Client: The target is a bacterial GFA family protein, or possibly one domain of it. What is the binding site like?

Target sequence: MVTTSCHCGAVRCELAAPPETLTQCNCSICRRIGGLWAYYRPEQVKLVSEPGATLAYVWGDRFLELHTCRTCGCTTHWEPVEKEGATKMGINARMMEPAVIAGLRVRHIDGADTWEELGWSVHG

Starting binder: GPIPADFESLYHYFMDEDLDPEDMEALRRIMRQAHERGLVGQEALRFVEARLAAFRARKRRRRQ

A model of the two together, with the target as the first chain:
């Protein structure tokens, strides 16, 4: 089991397994928040927070809620707006302990221009 | 050009650790098709989901 936490501890996740790789997108929203994504099925993630602990940002066609701790400002995760039947959510791996993600491969994707995979780097 | 703002969240919804470069190209093509057809919301999601799944299924058969 791997855990995530925002800086102040108000928003936490318990994950069934560590990530094997990470994804970094250069699109408008991702470059602003510094998103470093690990993807999970919702049943693999236990969100541990009080109601209202996050601000949910929804944009565009309103598929996803981007969650930010309203106390410390960390962007912790995204999940689909429609929870019933959802098969995926994203965890910002920057909220994991450094040792969990050190040395993992990072896929870089070009959401800003070509929509292609740009290549891989090693986190660390 | 950039992924349209209405499709940024859709793009991330379909990101998966298992997508290889061929899958990524297919996702891009299918999302552009959905955009060109004016599909939005759940209609766009279902369109992309079905076509990407079909593409990946054909890939698996070729590799067997």
């Amino acid at each position: 089991m791997v855990t995530t936490s925002c800086h102040c501890g108000a928003v936490r996740c318990e994950l069934a397994a560590p990530p094997e790789t990470l994804t970094q997108c250069n699109c408008s929203i991702c470059r602003r928040i510094g998103g470093l994504w690990a993807y999970y099925r919702p049943e693999q993630v236990k969100l541990v927070s009080e109601p209202g602990a996050t601000l949910a940002y929804v944009w565009g066609d309103r598929f996803l809620e981007l969650h930010t701790c309203r106390t410390c400002g960390c962007t912790t995760h995204w999940e689909p707006v429609e929870k019933e039947g959802a098969t995926k959510m994203g965890i910002n791996a920057r909220m994991m302990e450094p040792a969990v993600i050190a040395g993992l491969r990072v896929r870089h994707i070009d959401g800003a221009d070509t929509w292609e995979e740009l290549g891989w780097s090693v986190h660390g | 050009g950039p992924i349209p703002a209405d499709f940024e969240s859709l793009y991330h919804y379909f990101m998966d650790e298992d997508l290889d470069p061929e899958d990524m190209e297919a996702l891009r093509r299918i999302m552009r098709q959905a955009h060109e057809r004016g599909l939005v919301g759940q209609e766009a999601l279902r369109f992309v989901e079905a076509r990407l799944a079909a593409f990946r299924a054909r890939k698996r058969r070729r590799r067997q």

Consultant: It combines aromatic target residues such as W59, F63 and W115 with charged loop residues such as D61 and K88. All structures and binding outcomes here come from computation, and none is measured.

Client: What does the swap I3->L do in the binder's first helix?

Consultant: The prediction is essentially unchanged. Isoleucine lies against the target's G111 and W115 and makes a backbone hydrogen bond to G111. Leucine keeps only the W115 contact, so the hold on G111 seems dispensable. The starting design remains the parent sequence.

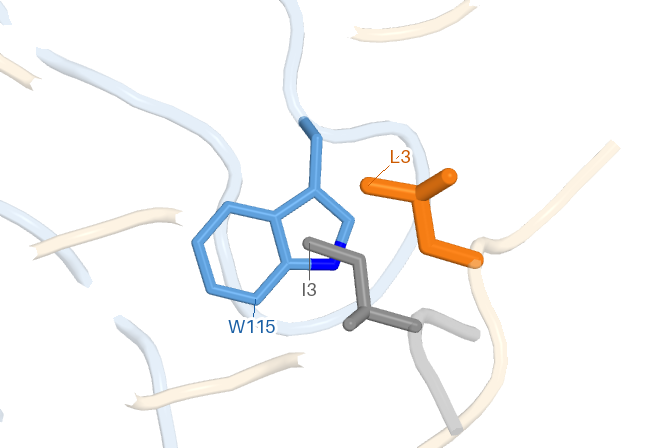
I3->L beside target W115, the old binder overlaid on the new pose, with the old side chain gray, the new orange and target residues blue. In every panel, a dashed line is a polar contact in that particular model; the text follows the consensus of the predictions, so the two can differ.

Client: And A5->N together with Y13->H?

Consultant: This mutant scores about level, so neither swap is kept. Position 5 only grazes the target either way. In helix 2, histidine trades tyrosine's contacts with target L64 and P80 for F63, retaining the backbone hydrogen bond to K88.

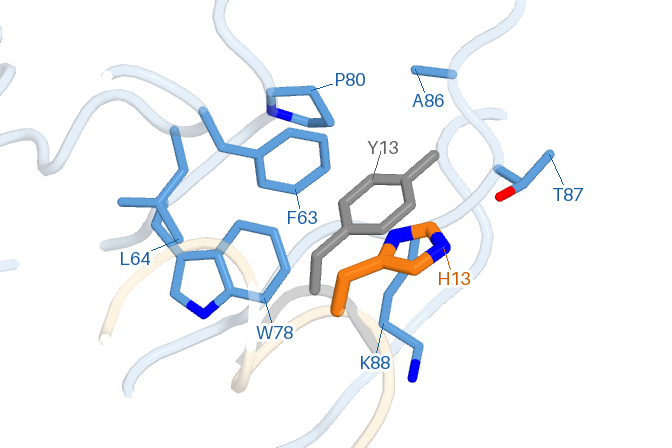
Y13->H among target F63, L64, P80 and K88.

Client: What about M15->V, in the following loop?

Consultant: The predicted effect is neutral, and methionine stays. The shorter valine loses the target's Y39 but still touches I109 and bonds to K88 through its backbone, which may be enough here.

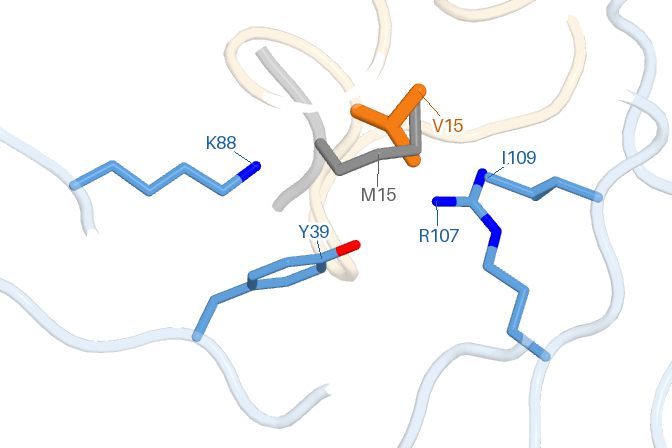
M15->V near target Y39, K88 and I109.

Client: How does L45->Y fare in helix 4?

Consultant: It comes out ahead in the prediction and becomes the parent sequence. Both side chains rest on the target's F63, but tyrosine's ring may suit that aromatic partner better. Elsewhere, binder L10 gains contact with target D61, and binder H12 gains a backbone hydrogen bond to target K88.

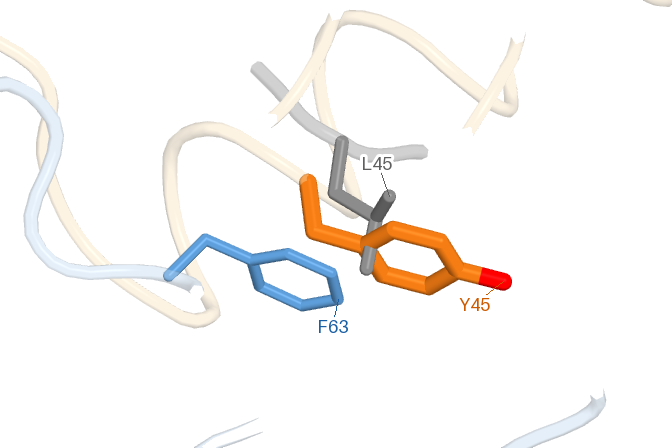
L45->Y beside target F63.

Client: What happens with S9->N in helix 2?

Consultant: The score hardly moves, so serine stays. Both residues touch the target's W59 and L64 and hydrogen-bond to D61. Asparagine adds a bond to the W59 backbone, but its own backbone no longer bonds to D61.

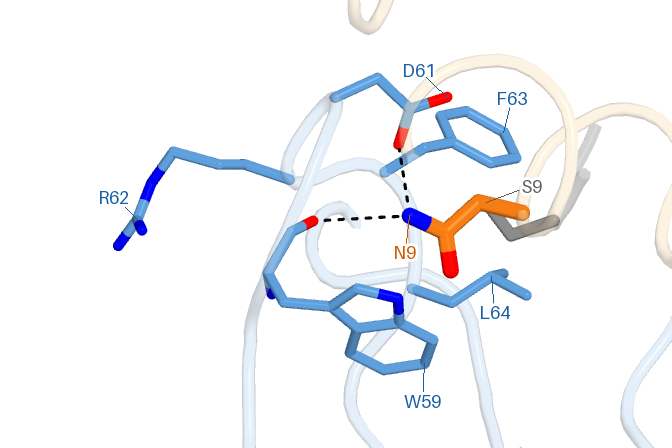
S9->N with target W59, D61 and L64.

Client: And F7->Y with E8->Q, where helix 2 begins?

Consultant: The pair is superior by the score, and both swaps carry forward. The contacts don't explain it: F7 lies against target D61 and W115, and E8 touches C27 and hydrogen-bonds to W59, whereas both replacements merely brush D61. Removing a negative charge near that aspartate might help, but neither swap is tested alone.

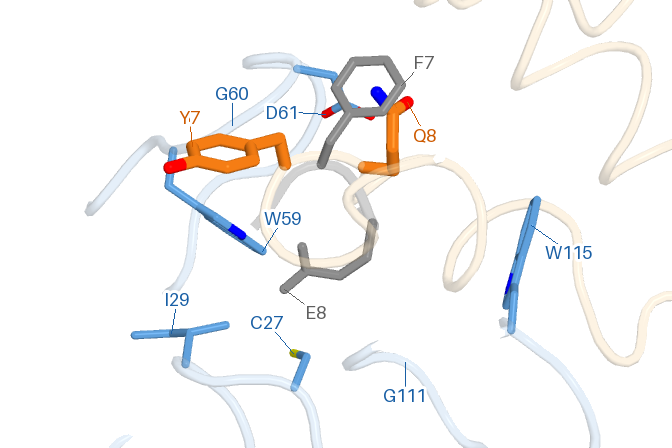
F7->Y and E8->Q near target C27, W59, D61 and W115.

Client: What does Y45->L do in this background?

Consultant: It is expected to be a weaker binder, so tyrosine stays. Leucine still meets the target's F63, but binder L10 loses target D61, and binder H12 loses its hydrogen bonds to target Y39 and K88. New backbone bonds to target R107 apparently don't compensate. The ring may help seat helix 2.

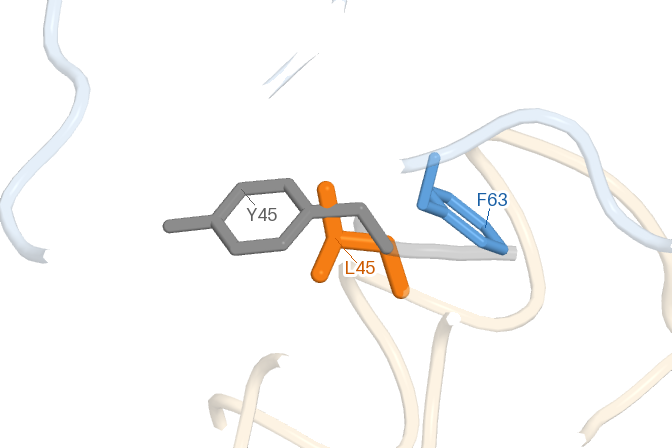
Y45->L next to target F63.

Client: What about P4->A in helix 1?

Consultant: The predicted effect is positive, and alanine joins the parent sequence. Proline has no consistent target contact at this stage, while alanine nestles against the target's D113 and W115. Binder Y7 also reaches W115, and binder Q8 hydrogen-bonds to target S28. Removing proline's rigid ring may let this segment settle closer.

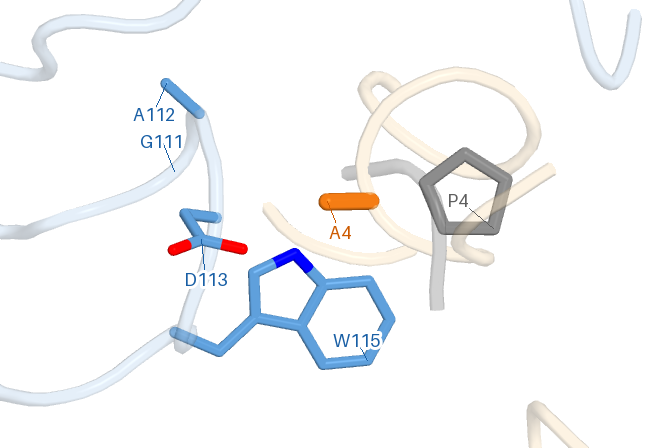
P4->A beside target D113 and W115.

Client: And Y13->Q on its own?

Consultant: That mutant comes out behind in the prediction and is dropped. Tyrosine now sits among the target's F63, W78, P80 and K88. Glutamine keeps hydrogen bonds to T87 and K88 but loses W78, P80 and the bond to the T87 backbone. It probably fills this largely nonpolar pocket less well.

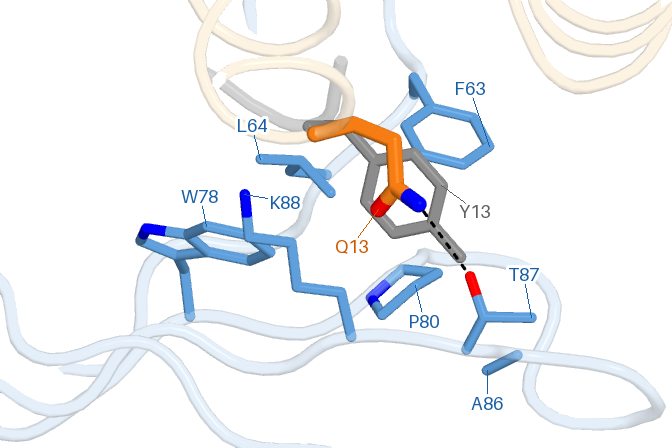
Y13->Q among target F63, W78, P80, T87 and K88.

Client: How about R28->F and M31->Y in helix 3?

Consultant: Together they are inferior by the score, and neither is kept. Old and new side chains all touch the target's W115, but binder A4, Y7 and Q8 lose contacts with target D113, W115 and S28, respectively. Two added rings might crowd the binder's N-terminal segment, though either swap could be responsible.

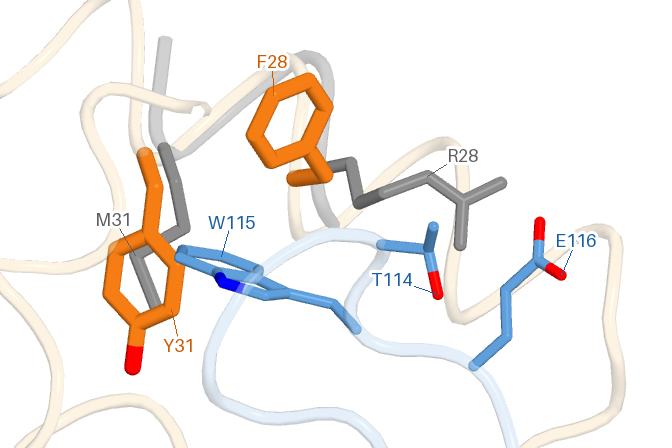
R28->F and M31->Y around target W115.

Client: What follows from D6->Q with R28->Y?

Consultant: This mutant is expected to be a stronger binder and becomes the parent sequence. In helix 1, glutamine preserves the backbone bond to target D61, adds a hydrogen bond to the G60 backbone and removes a negative charge. Tyrosine, like arginine, leans on target W115. The credit can't be divided between them.

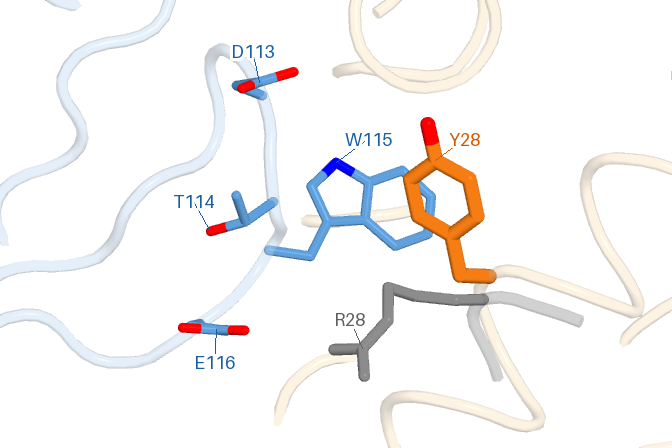
R28->Y next to target W115.

Client: And S9->G combined with Y13->Q?

Consultant: The prediction shows no real change, and the parent sequence stands. Glycine gives up the target's W59 and L64, keeping only a backbone bond to D61, while glutamine again loses W78 and P80. The contacts don't explain why the pair holds level when Y13->Q alone falls behind on the previous parent sequence.

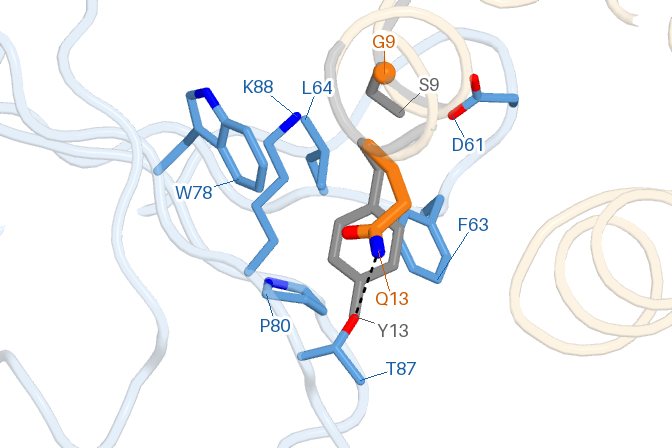
S9->G and Y13->Q near target D61, F63, L64, W78 and P80.

Client: What do the loop swaps Y7->L and E17->K do?

Consultant: Their predicted effect is strongly negative, so both are discarded. Leucine keeps the target's W115 but loses D61, and binder G1 and A4 let go of target D113. Lysine forfeits glutamate's hydrogen bond to target T21 and brings a positive charge near R107. Either a loosened N-terminal segment or charge repulsion could contribute.

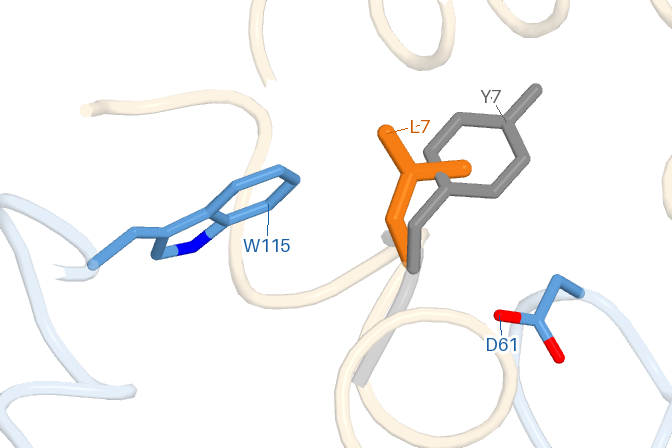
Y7->L with target D61 and W115.

Client: What about Y13->T with Q42->N?

Consultant: The mutant is inferior by the score and is set aside. Of tyrosine's contacts, threonine retains only the target's F63 and the backbone bond to K88. In helix 4, the shorter asparagine no longer reaches target E82. Both shed contacts, so the cost may be shared.

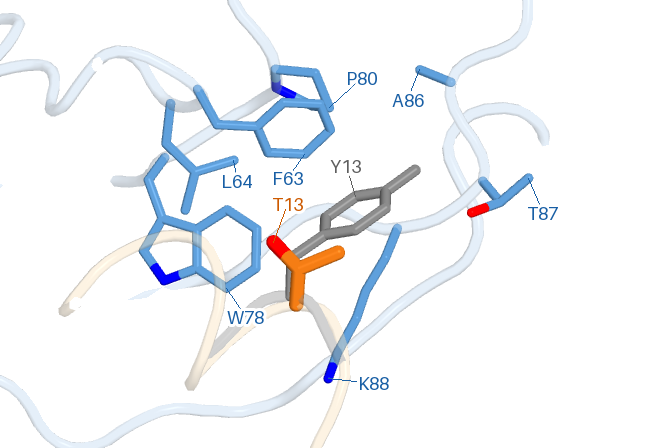
Y13->T among target F63, W78, P80, T87 and K88.

Client: And Y13->E with M15->E?

Consultant: It comes out far behind in the prediction and is not kept. No reliable bound arrangement emerges, so its contacts can't be read. Tyrosine occupies the target's F63, W78 and P80 pocket, and methionine touches T23 and I109. Burying negative charges on those surfaces is plausibly costly.

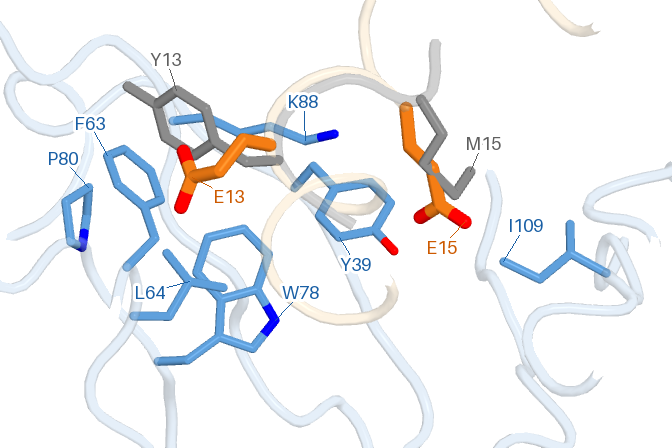
Y13->E and M15->E, overlaid on the earlier design's pose, near target F63, W78, P80 and I109.

Client: How does M15->F compare?

Consultant: It is about even by the score, so methionine remains. Phenylalanine keeps the target's I109 and the backbone bond to K88, and exchanges T23 for Y39 and R107. As with valine, those preserved contacts may matter more than size.

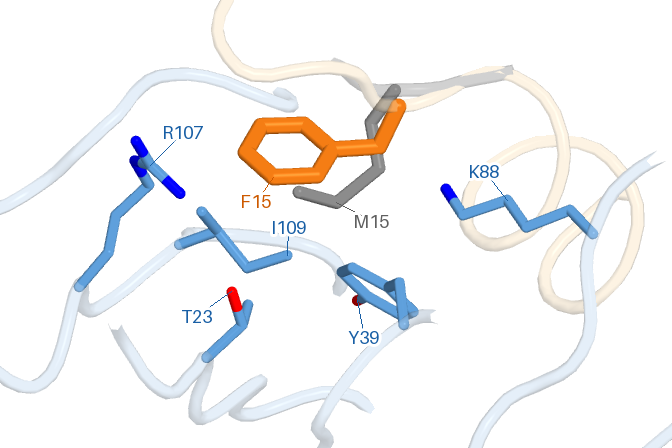
M15->F with target T23, Y39, K88, R107 and I109.

Client: What of Q8->L with D16->E?

Consultant: This is expected to be a much weaker binder, and the parent sequence is retained. Leucine touches the target's C27 and G111 but cannot make glutamine's hydrogen bonds to S28 and W59. Loop position 16 only skims the target with either acid. That points toward position 8, although the pair doesn't isolate it.

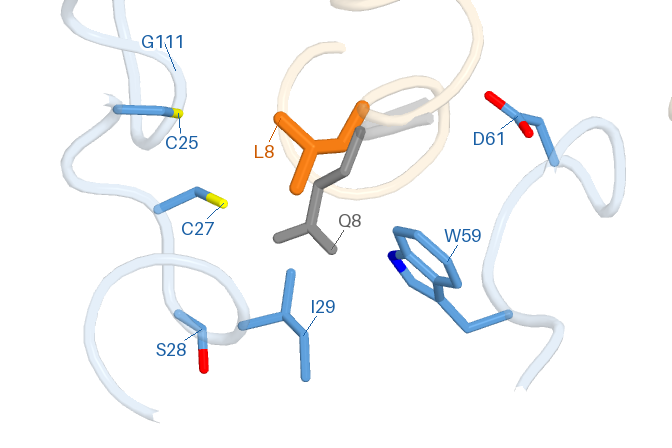
Q8->L near target C27, S28, W59 and G111.

Client: Which design is best overall?

Consultant: The one carrying P4->A, D6->Q, F7->Y, E8->Q, R28->Y and L45->Y. It is far superior to the start by the score, and its interface is predicted with confidence.

Final binder: GPIAAQYQSLYHYFMDEDLDPEDMEALYRIMRQAHERGLVGQEAYRFVEARLAAFRARKRRRRQ

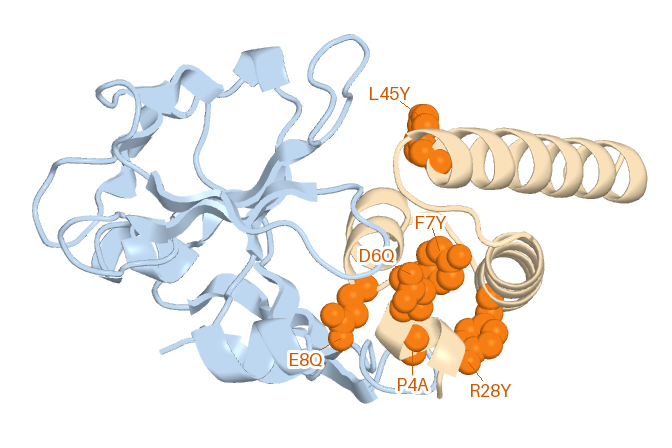
The final complex, with the target pale blue, the binder pale orange and side chains that differ from the start as orange spheres.

Client: So what does this target want from a binder?

Consultant: The predictions favor an interface centered on binder helix 2. There, Q8 hydrogen-bonds to target S28 and W59, S9 and L10 engage D61, Y11 covers I109, H12 bonds to Y39 and K88, and Y13 fills the pocket by W78 and P80. Tyrosine is the safest choice at 13, though histidine and glutamine each hold level in one pairing. Position 9 tolerates several residues, and position 15 accepts nonpolar side chains of different sizes.

Around that core, the clearest preferences are tyrosine at 45, against target F63, and alanine at 4, against W115. Neutral glutamines at 6 and 8 and tyrosines at 7 and 28 are favored as parts of paired swaps.

The predictions argue against leucine at 45 and against Y13->Q alone. They also disfavor rings at both 28 and 31, Y13->T with Q42->N and, most strongly, acids at both 13 and 15, Y7->L with E17->K, and Q8->L with D16->E.